# Reading a nanobody interface on a sulfur carrier protein, one mutation at a time

The target is the molybdopterin synthase sulfur carrier subunit from Opitutae, a small protein that supplies sulfur for making the molybdenum cofactor. The binder is a nanobody, a single antibody domain. Numbering simply counts along each chain as shown, not by an antibody scheme.

Target sequence: MQITFRYTSQLATAAGAAEEMVEVENGSSLVDLLRDLAAKHDTDFSKFVVDKDGNVAPTLVVAVNGSQVSFEELVSLDKDSEVMLITPMSGG

Starting nanobody: QVQLQESGGGLVQPGGSLRLSCAASGSISSYLALGWYRQPPGKQREWVATISSSGVTMYADSVKGRFAISRDNAKNTVYLQMNDLKPEDTAVYYCNAFGPDDRSWGQGTQVTVSS

Predicted structure:
């Protein structure tokens, strides 16, 4: 299945694009996809996506098809989806 | 930091197959993800595929349906099965291990697809 990642602010700059599409297996865990995505990119990107323990960065907001998701429970994707990665404002 | 060594490259005709291996000097289970990249002649390195610690995979569109990444934690090895090879797949292929604090690269293995 195809996943479209969309980026805001510093993530778009670090990725060099506002979006990218990747091919993944049905039922893939979103946390693992974010780890794969962080691994694909450089440190300027990965620091906003995963923390030092390999968990989703606490400041990252993730929306799947327009709905914010929580990582307190397993989140799996089973269809073509749009995943937006939102960094908090500010900072700088 | 783990040391990575790729193998399995070679010369192959279009439509052929190769299986690349990436042997690690230590445990790969502690890394968040492992991946394959390639550098075509005269071009910048490009991403090919990534596999997470739990086995979730992600592929570049250009290799979709032709390449498969896999891992064997007991052997500390990552594989790239390459099928239906095309001349544009010609590159040096690099293995990579990603953790929160470090990233390790192999030395690369040459794949040449030519009649």

The nanobody sits on a mixed surface. Target helices supply D32, L33, D36, L37, A38, A39 and K40, the strand residues V22 and E23 lie alongside, and loops add H41, V50, K52 and G54. Greasy patches therefore sit next to several acidic side chains.

In the starting design, CDR2 covers the acidic side. The side chains of S52 and S54 hydrogen-bond to target D32, V56 packs on D32 and L33, and M58 reaches V22, D36 and L37. The backbone of Y59 pairs with that of target E23, and framework K64 forms a salt bridge with the same residue. CDR3 covers the other side: F98 rests on A38, A39, S46 and V50, P100 touches K52, and the side chain of R103 hydrogen-bonds to the backbone of A39 and H41. Framework Y37 and W47 and CDR1 residue L32 complete the contact surface.

All structures and effects on binding described here were computed by a structure prediction model that judges the interface; none was measured.

Each variant is compared with the parent sequence, the best design so far. At first, that is the starting nanobody.

## M58H/F98L

This variant changes M58 in CDR2 to histidine and F98 in CDR3 to leucine, and it is predicted to bind far worse. In the parent sequence, M58 packs on target V22, D36 and L37, while F98 covers A38, A39, S46 and V50. The model settles on no reliable pose for the variant, so its new contacts can't be read. Both mutations alter nonpolar side chains in the interface, which may be why the pair fails, but the loss can't be divided between them. The parent sequence stays.

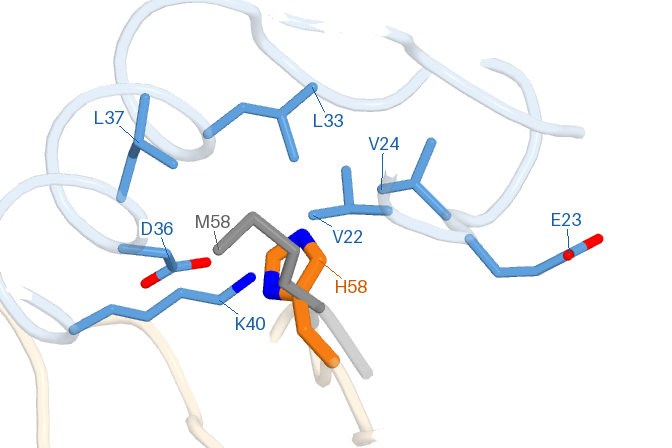
M58H in close-up, with the old side chain in gray, the new one in orange and target residues, including V22, D36 and L37, in blue. Only one of the repeated predictions is pictured each time, with dashes for its possible hydrogen bonds; the description keeps to bonds found in a majority of the models.

## T50R

T50, in CDR2, becomes arginine, a mutation predicted to be severely damaging. The original threonine is a compact side chain packed on target D36. Arginine could in principle attract that acid, yet no dependable pose emerges. A likely reason is size: arginine is much longer than threonine and may not fit in the same space. The parent sequence is unchanged.

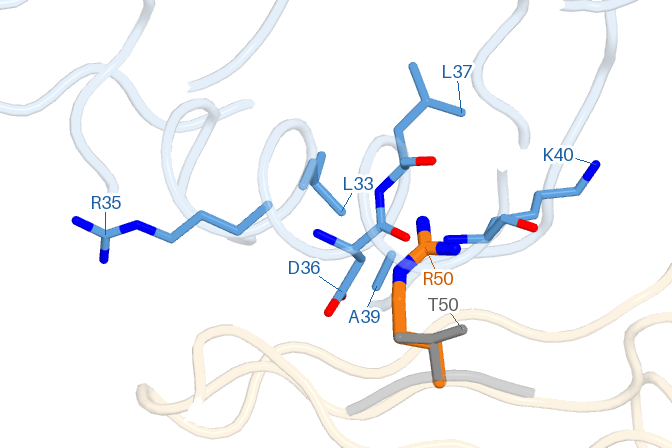
T50R laid onto the parent pose, with target residues including D36, L37 and K40.

## M58Y

Here M58 becomes tyrosine, and the variant strongly underperforms the parent sequence in silico. Methionine's contacts with V22, D36 and L37 on the target have no trustworthy replacement, because the predicted complex is too uncertain to interpret. Tyrosine can also pack on nonpolar neighbors, but it is bulkier and more rigid than methionine, so a poor fit is a reasonable inference. The mutation is not kept.

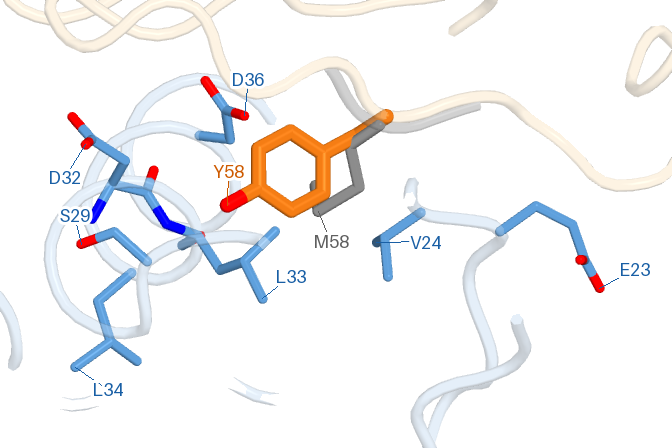
M58Y laid onto the parent pose, with target residues including V24, D32, L33 and D36.

## S54Y/R103N

Two loops change together: S54 in CDR2 becomes tyrosine and R103 in CDR3 becomes asparagine. The pair is expected to reduce affinity greatly. Before the change, S54 hydrogen-bonds to target D32, and R103 uses its side chain to hold the backbone of A39 and H41. Neither set of contacts can be traced in the variant, whose pose is unreliable. Asparagine is much shorter than arginine and may fall short of that backbone, though the tyrosine could equally be at fault. The parent sequence carries on.

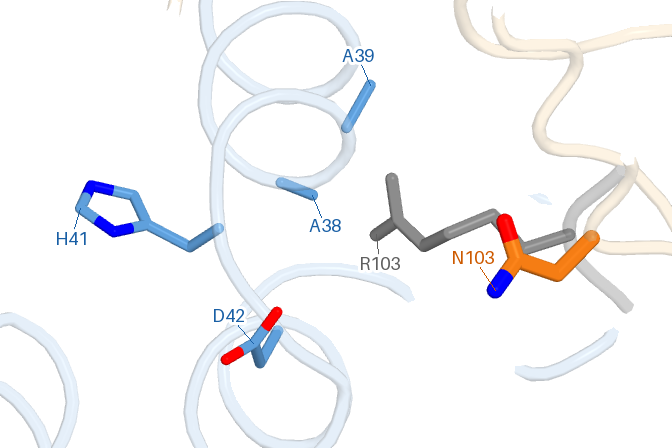
R103N laid onto the parent pose, with target residues A38, A39, H41 and D42.

## F98I

F98 in CDR3 is replaced by isoleucine, and predicted binding is reduced. The phenylalanine spans target A38, A39, S46 and V50, whereas the isoleucine keeps only the contact with A39. Both side chains are nonpolar, so the smaller surface of isoleucine is the likelier explanation. F98 remains in the parent sequence.

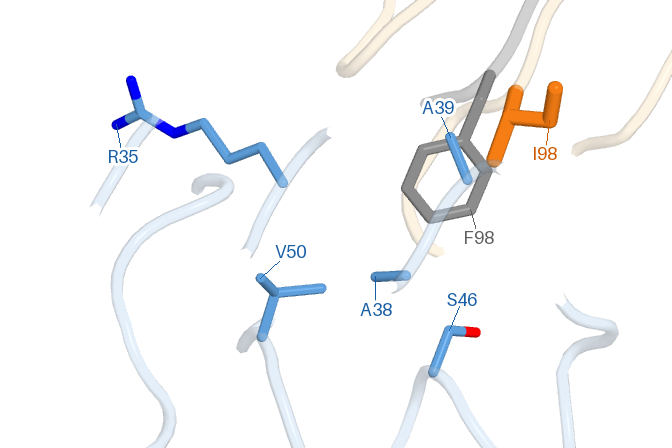
F98I in close-up, with target residues R35, A38, A39, S46 and V50.

## T50D/S52D

Two CDR2 residues, T50 and S52, both become aspartate, and the variant is predicted to bind far worse. T50 normally packs on target D36. S52 hydrogen-bonds to D32 through its side chain and to D36 through its backbone. With the aspartates in place, the model finds no convincing arrangement. Putting negative charges beside two target acids should cause repulsion, which probably contributes, although the mutations were not tried separately. Neither is carried forward.

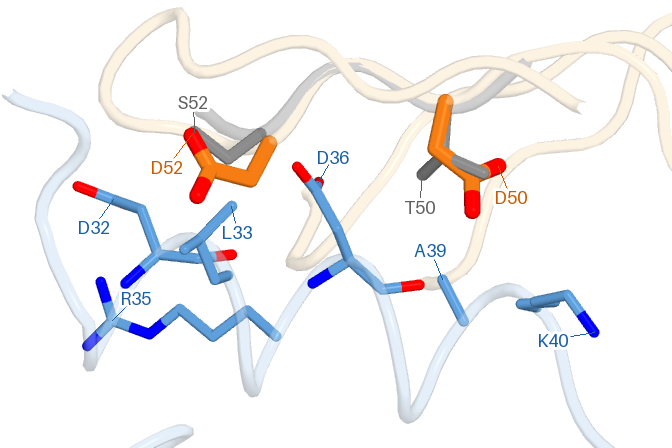
T50D and S52D laid onto the parent pose, with target residues including D32, D36 and K40.

## S54T

S54 becomes threonine, a mutation predicted to be tolerated, with binding about the same. The hydrogen bond to target D32 survives, and the new side chain also packs against that residue. Threonine keeps serine's hydroxyl group and adds a methyl group, which fits the preserved bond; the extra contact brings no clear predicted gain. With nothing to choose between them, the parent sequence keeps its serine.

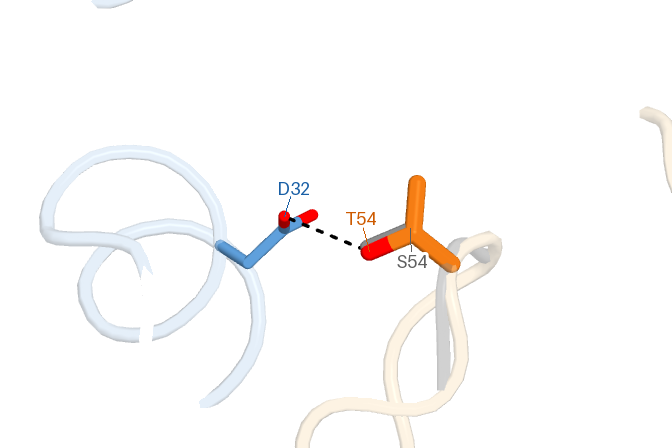
S54T in close-up, with target residue D32.

## T57D

At the edge of CDR2, T57 becomes aspartate, and this variant is predicted to bind worse. The threonine makes only light contact with its target neighbors, among them E23, E25 and D36. Aspartate stays similarly loose, near E23, V24 and D36. Elsewhere, R103 gains packing on A39, but that does not rescue the prediction. A negative charge added near target acids is a plausible cause. T57 stays for now.

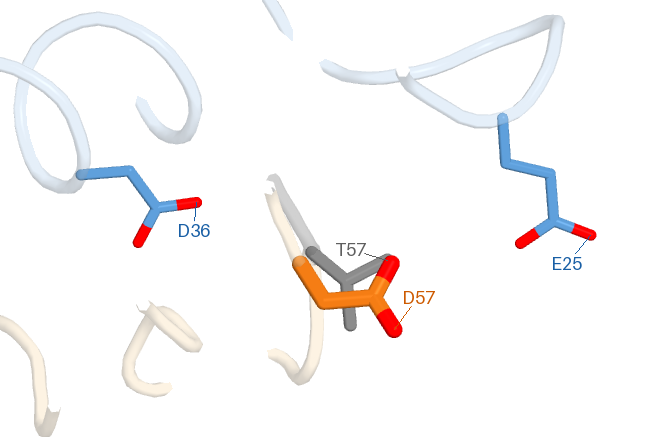
T57D in close-up, with target residues E25 and D36.

## R103H

Replacing R103 in CDR3 with histidine is predicted to be damaging. The arginine side chain hydrogen-bonds to the backbone of target A39 and H41; the histidine lies near the same residues but makes only slight contact. Histidine is shorter than arginine, so it may not reach far enough to restore those bonds. The arginine is retained.

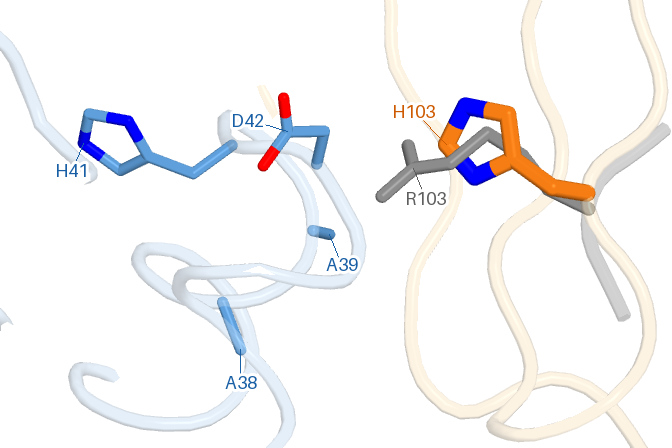
R103H in close-up, with target residues A38, A39, H41 and D42.

## R103D

With aspartate at the same position, predicted binding is sharply reduced. The hydrogen bonds from R103 to the backbone of A39 and H41 have no identifiable successor, since the modelled complex is not reliable. Aspartate is short and carries the opposite charge to arginine, so it is poorly suited to replace it. The parent sequence is again unaltered.

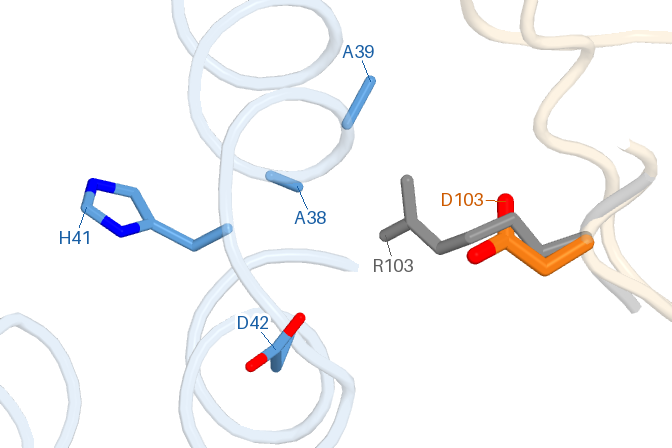
R103D laid onto the parent pose, with target residues A38, A39, H41 and D42.

## S30D

S30, in CDR1, becomes aspartate, and predicted binding is essentially unchanged. Neither the serine nor the aspartate has a lasting contact with the target. That distance probably explains why even a new charge matters so little here. The mutation is not adopted.

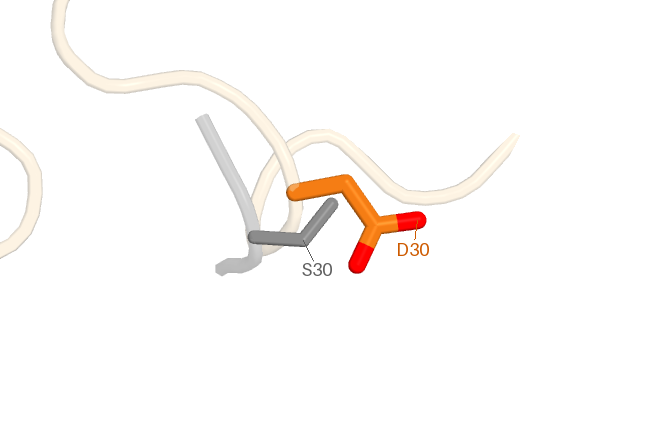
S30D in close-up, with no target residue near enough to be drawn.

## S54I/F98Y

This variant combines isoleucine at position 54 with tyrosine at position 98, and it underperforms the parent sequence in silico. I54 packs on target D32 but loses the hydrogen bond made by serine. Y98 still covers A38, A39 and S46 and gains a hydrogen bond to S46, while contact with V50 disappears. Isoleucine's side chain cannot hydrogen-bond to an acid, a possible weakness, but the result does not show which mutation is responsible. Both are left out.

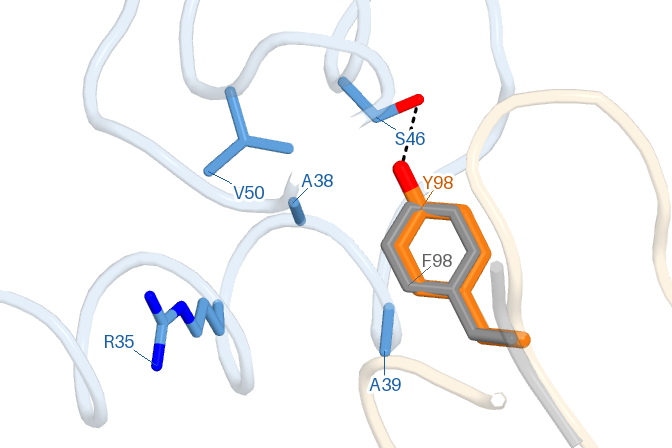
F98Y in close-up, with target residues R35, A38, A39, S46 and V50.

## V56R/P100Y

V56 in CDR2 becomes arginine and P100 in CDR3 becomes tyrosine, a combination predicted to be highly damaging. The valine packs on target D32 and L33, and the proline on K52. No stable picture of the altered interface emerges. Both replacements are much larger than the originals, so crowding is a fair guess, with the blame unassigned. The parent sequence holds.

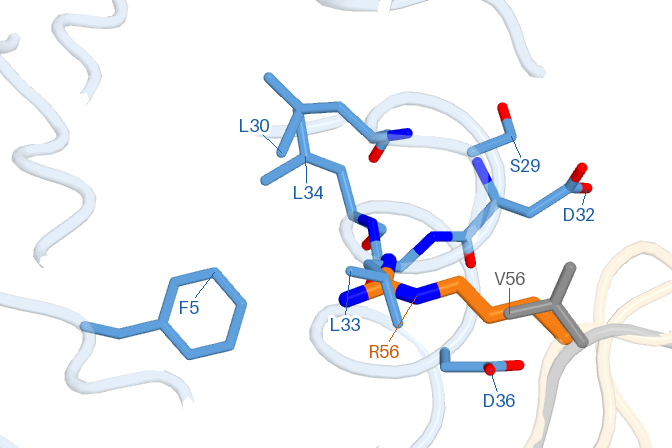
V56R laid onto the parent pose, with target residues including D32, L33 and D36.

## M58T

M58 becomes threonine, and the variant is expected to bind with far lower affinity. Methionine's packing on V22, D36 and L37 cannot be compared with anything definite, as the model offers no secure pose. Threonine is shorter and more polar, and probably covers the nonpolar part of this surface less well. Methionine stays in place.

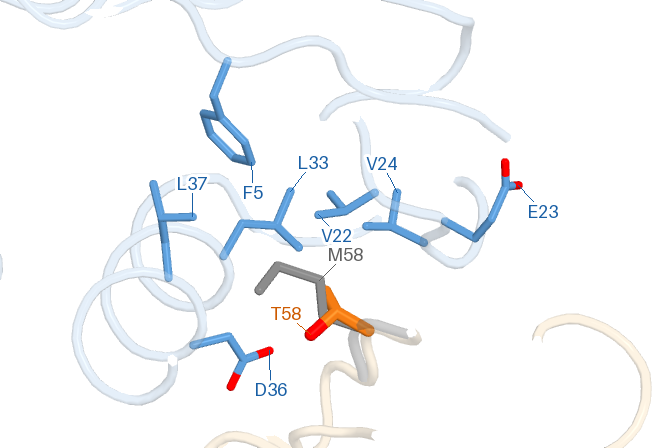
M58T laid onto the parent pose, with target residues including V22, V24, D36 and L37.

## T57R/G99R

Two arginines enter together, at T57 in CDR2 and G99 in CDR3, and the variant is predicted to bind better. R57 forms a salt bridge with target E25, where the threonine had only light contacts. Position 99 has no steady target contact before or after. Opposite charges make R57 the more readily explained contributor, but the pair does not isolate its effect. Both mutations join the parent sequence.

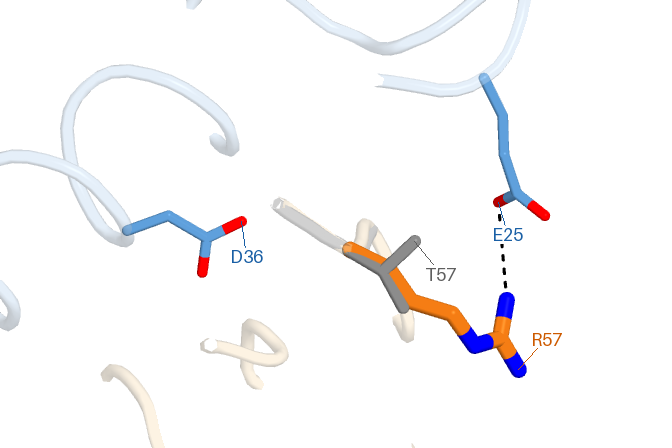
T57R in close-up, with target residues E25 and D36.

## S54N

On this updated background, S54 becomes asparagine, and the variant outperforms its parent in silico. Asparagine keeps the hydrogen bond to target D32 and adds packing on it. A larger polar side chain seems to suit the spot, yet threonine showed the same kinds of contact without a gain in the earlier background, so the contacts alone do not explain the difference. N54 is carried forward.

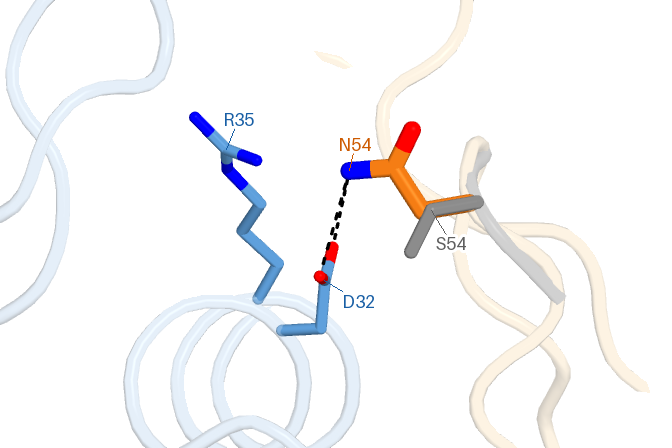
S54N in close-up, with target residues D32 and R35.

## Y59W

Y59, at the end of CDR2, becomes tryptophan, a mutation predicted to be advantageous. The backbone pairing with target E23 is preserved, and the new side chain also packs on E23, V24 and E25. Tryptophan's larger aromatic surface likely accounts for the added coverage. W59 enters the parent sequence alongside N54, R57 and R99.

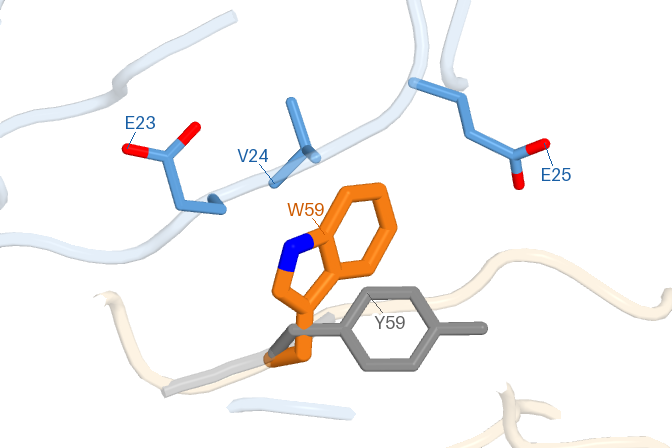
Y59W in close-up, with target residues E23, V24 and E25.

## F98S

F98 becomes serine, and predicted binding stays about the same. S98 packs only on A39, though its side chain also hydrogen-bonds to that residue's backbone. Nearby, P100 gains a backbone hydrogen bond to S46 and packing on V50 and D51, while R103 loses its bond to the backbone of A39. These gains may offset the lost aromatic surface. The parent sequence keeps phenylalanine.

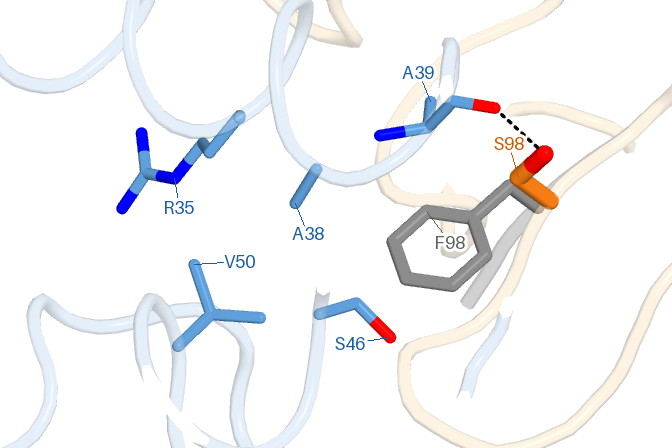
F98S in close-up, with target residues R35, A38, A39, S46 and V50.

## S52G/V56I

In CDR2, S52 becomes glycine and V56 becomes isoleucine, and together they are predicted to bind worse. G52 keeps its backbone hydrogen bond to target D36 but loses the side-chain bond to D32. I56 still packs on D32 and L33 and adds S28. Farther away, M58 loses contact with K40 and F98 with V50. Glycine has no side chain to replace serine's bond, a plausible cost, though the two mutations remain unseparated. Neither is kept.

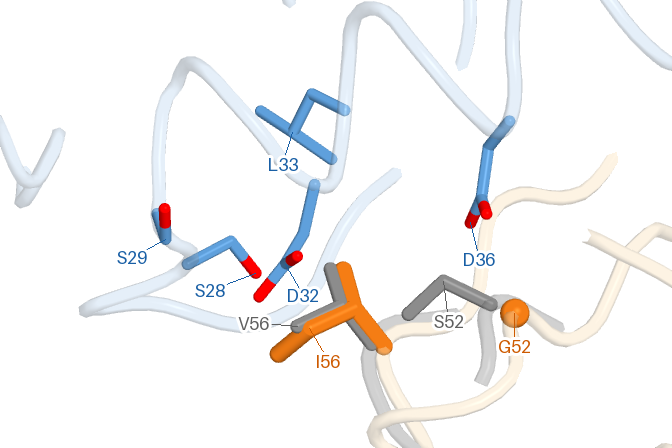
V56I and S52G in close-up, with target residues including S28, D32, L33 and D36.

## The best design overall

The best design carries S54N, T57R, Y59W and G99R, and is predicted to bind far better than the starting nanobody.

Final nanobody: QVQLQESGGGLVQPGGSLRLSCAASGSISSYLALGWYRQPPGKQREWVATISSNGVRMWADSVKGRFAISRDNAKNTVYLQMNDLKPEDTAVYYCNAFRPDDRSWGQGTQVTVSS

Its modelled interface is confident. N54 contacts D32, R57 pairs with E25, and W59 covers the strand edge around E23. M58 and F98 retain their nonpolar contacts, and the side chain of R103 hydrogen-bonds to the backbone of A38, A39 and H41.

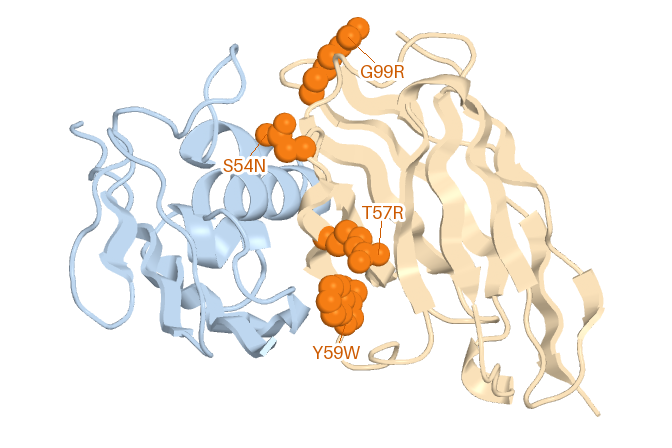
The whole final complex, with the target in pale blue, the binder in pale orange and the side chains that differ from the start as orange spheres.

## What this target wants from a binder

The predictions favor a CDR2 that respects the target's acids. At position 57, arginine came with a gain and aspartate with a loss, which suits a site near E23, E25 and D36, although the gain was shared with G99R. Position 54 favors a modest polar side chain that can hydrogen-bond to D32: asparagine does best, and serine and threonine are workable. At 59, a broad aromatic residue is favored, with tryptophan ahead of tyrosine.

Positive charge is not a cure-all, however. Position 50 favors small threonine over arginine. Aspartates at 50 and 52 together look very unfavorable, and serine at 52 seems worth keeping for its link to D32, though it was never tested alone. Valine at 56 is also the safer choice, since its replacements were tried only in losing pairs.

Position 58 is the least forgiving of those examined repeatedly. Methionine, long, flexible and nonpolar, is favored over tyrosine and threonine, and histidine failed in a pair.

In CDR3, position 103 favors arginine, whose long side chain can reach the target's backbone; histidine and aspartate both lose. Position 98 is subtler. Phenylalanine beats isoleucine, but serine nearly matches it when neighboring contacts shift, so an aromatic residue is a sound default rather than a strict need.

L32, Y37, W47 and K64 also support the modelled interface but were never varied, so their importance remains an inference. Overall, the predictions favor keeping the M58 and R103 anchors, adding positive or broad aromatic side chains at the acidic edge where they fit, and avoiding new negative charge there.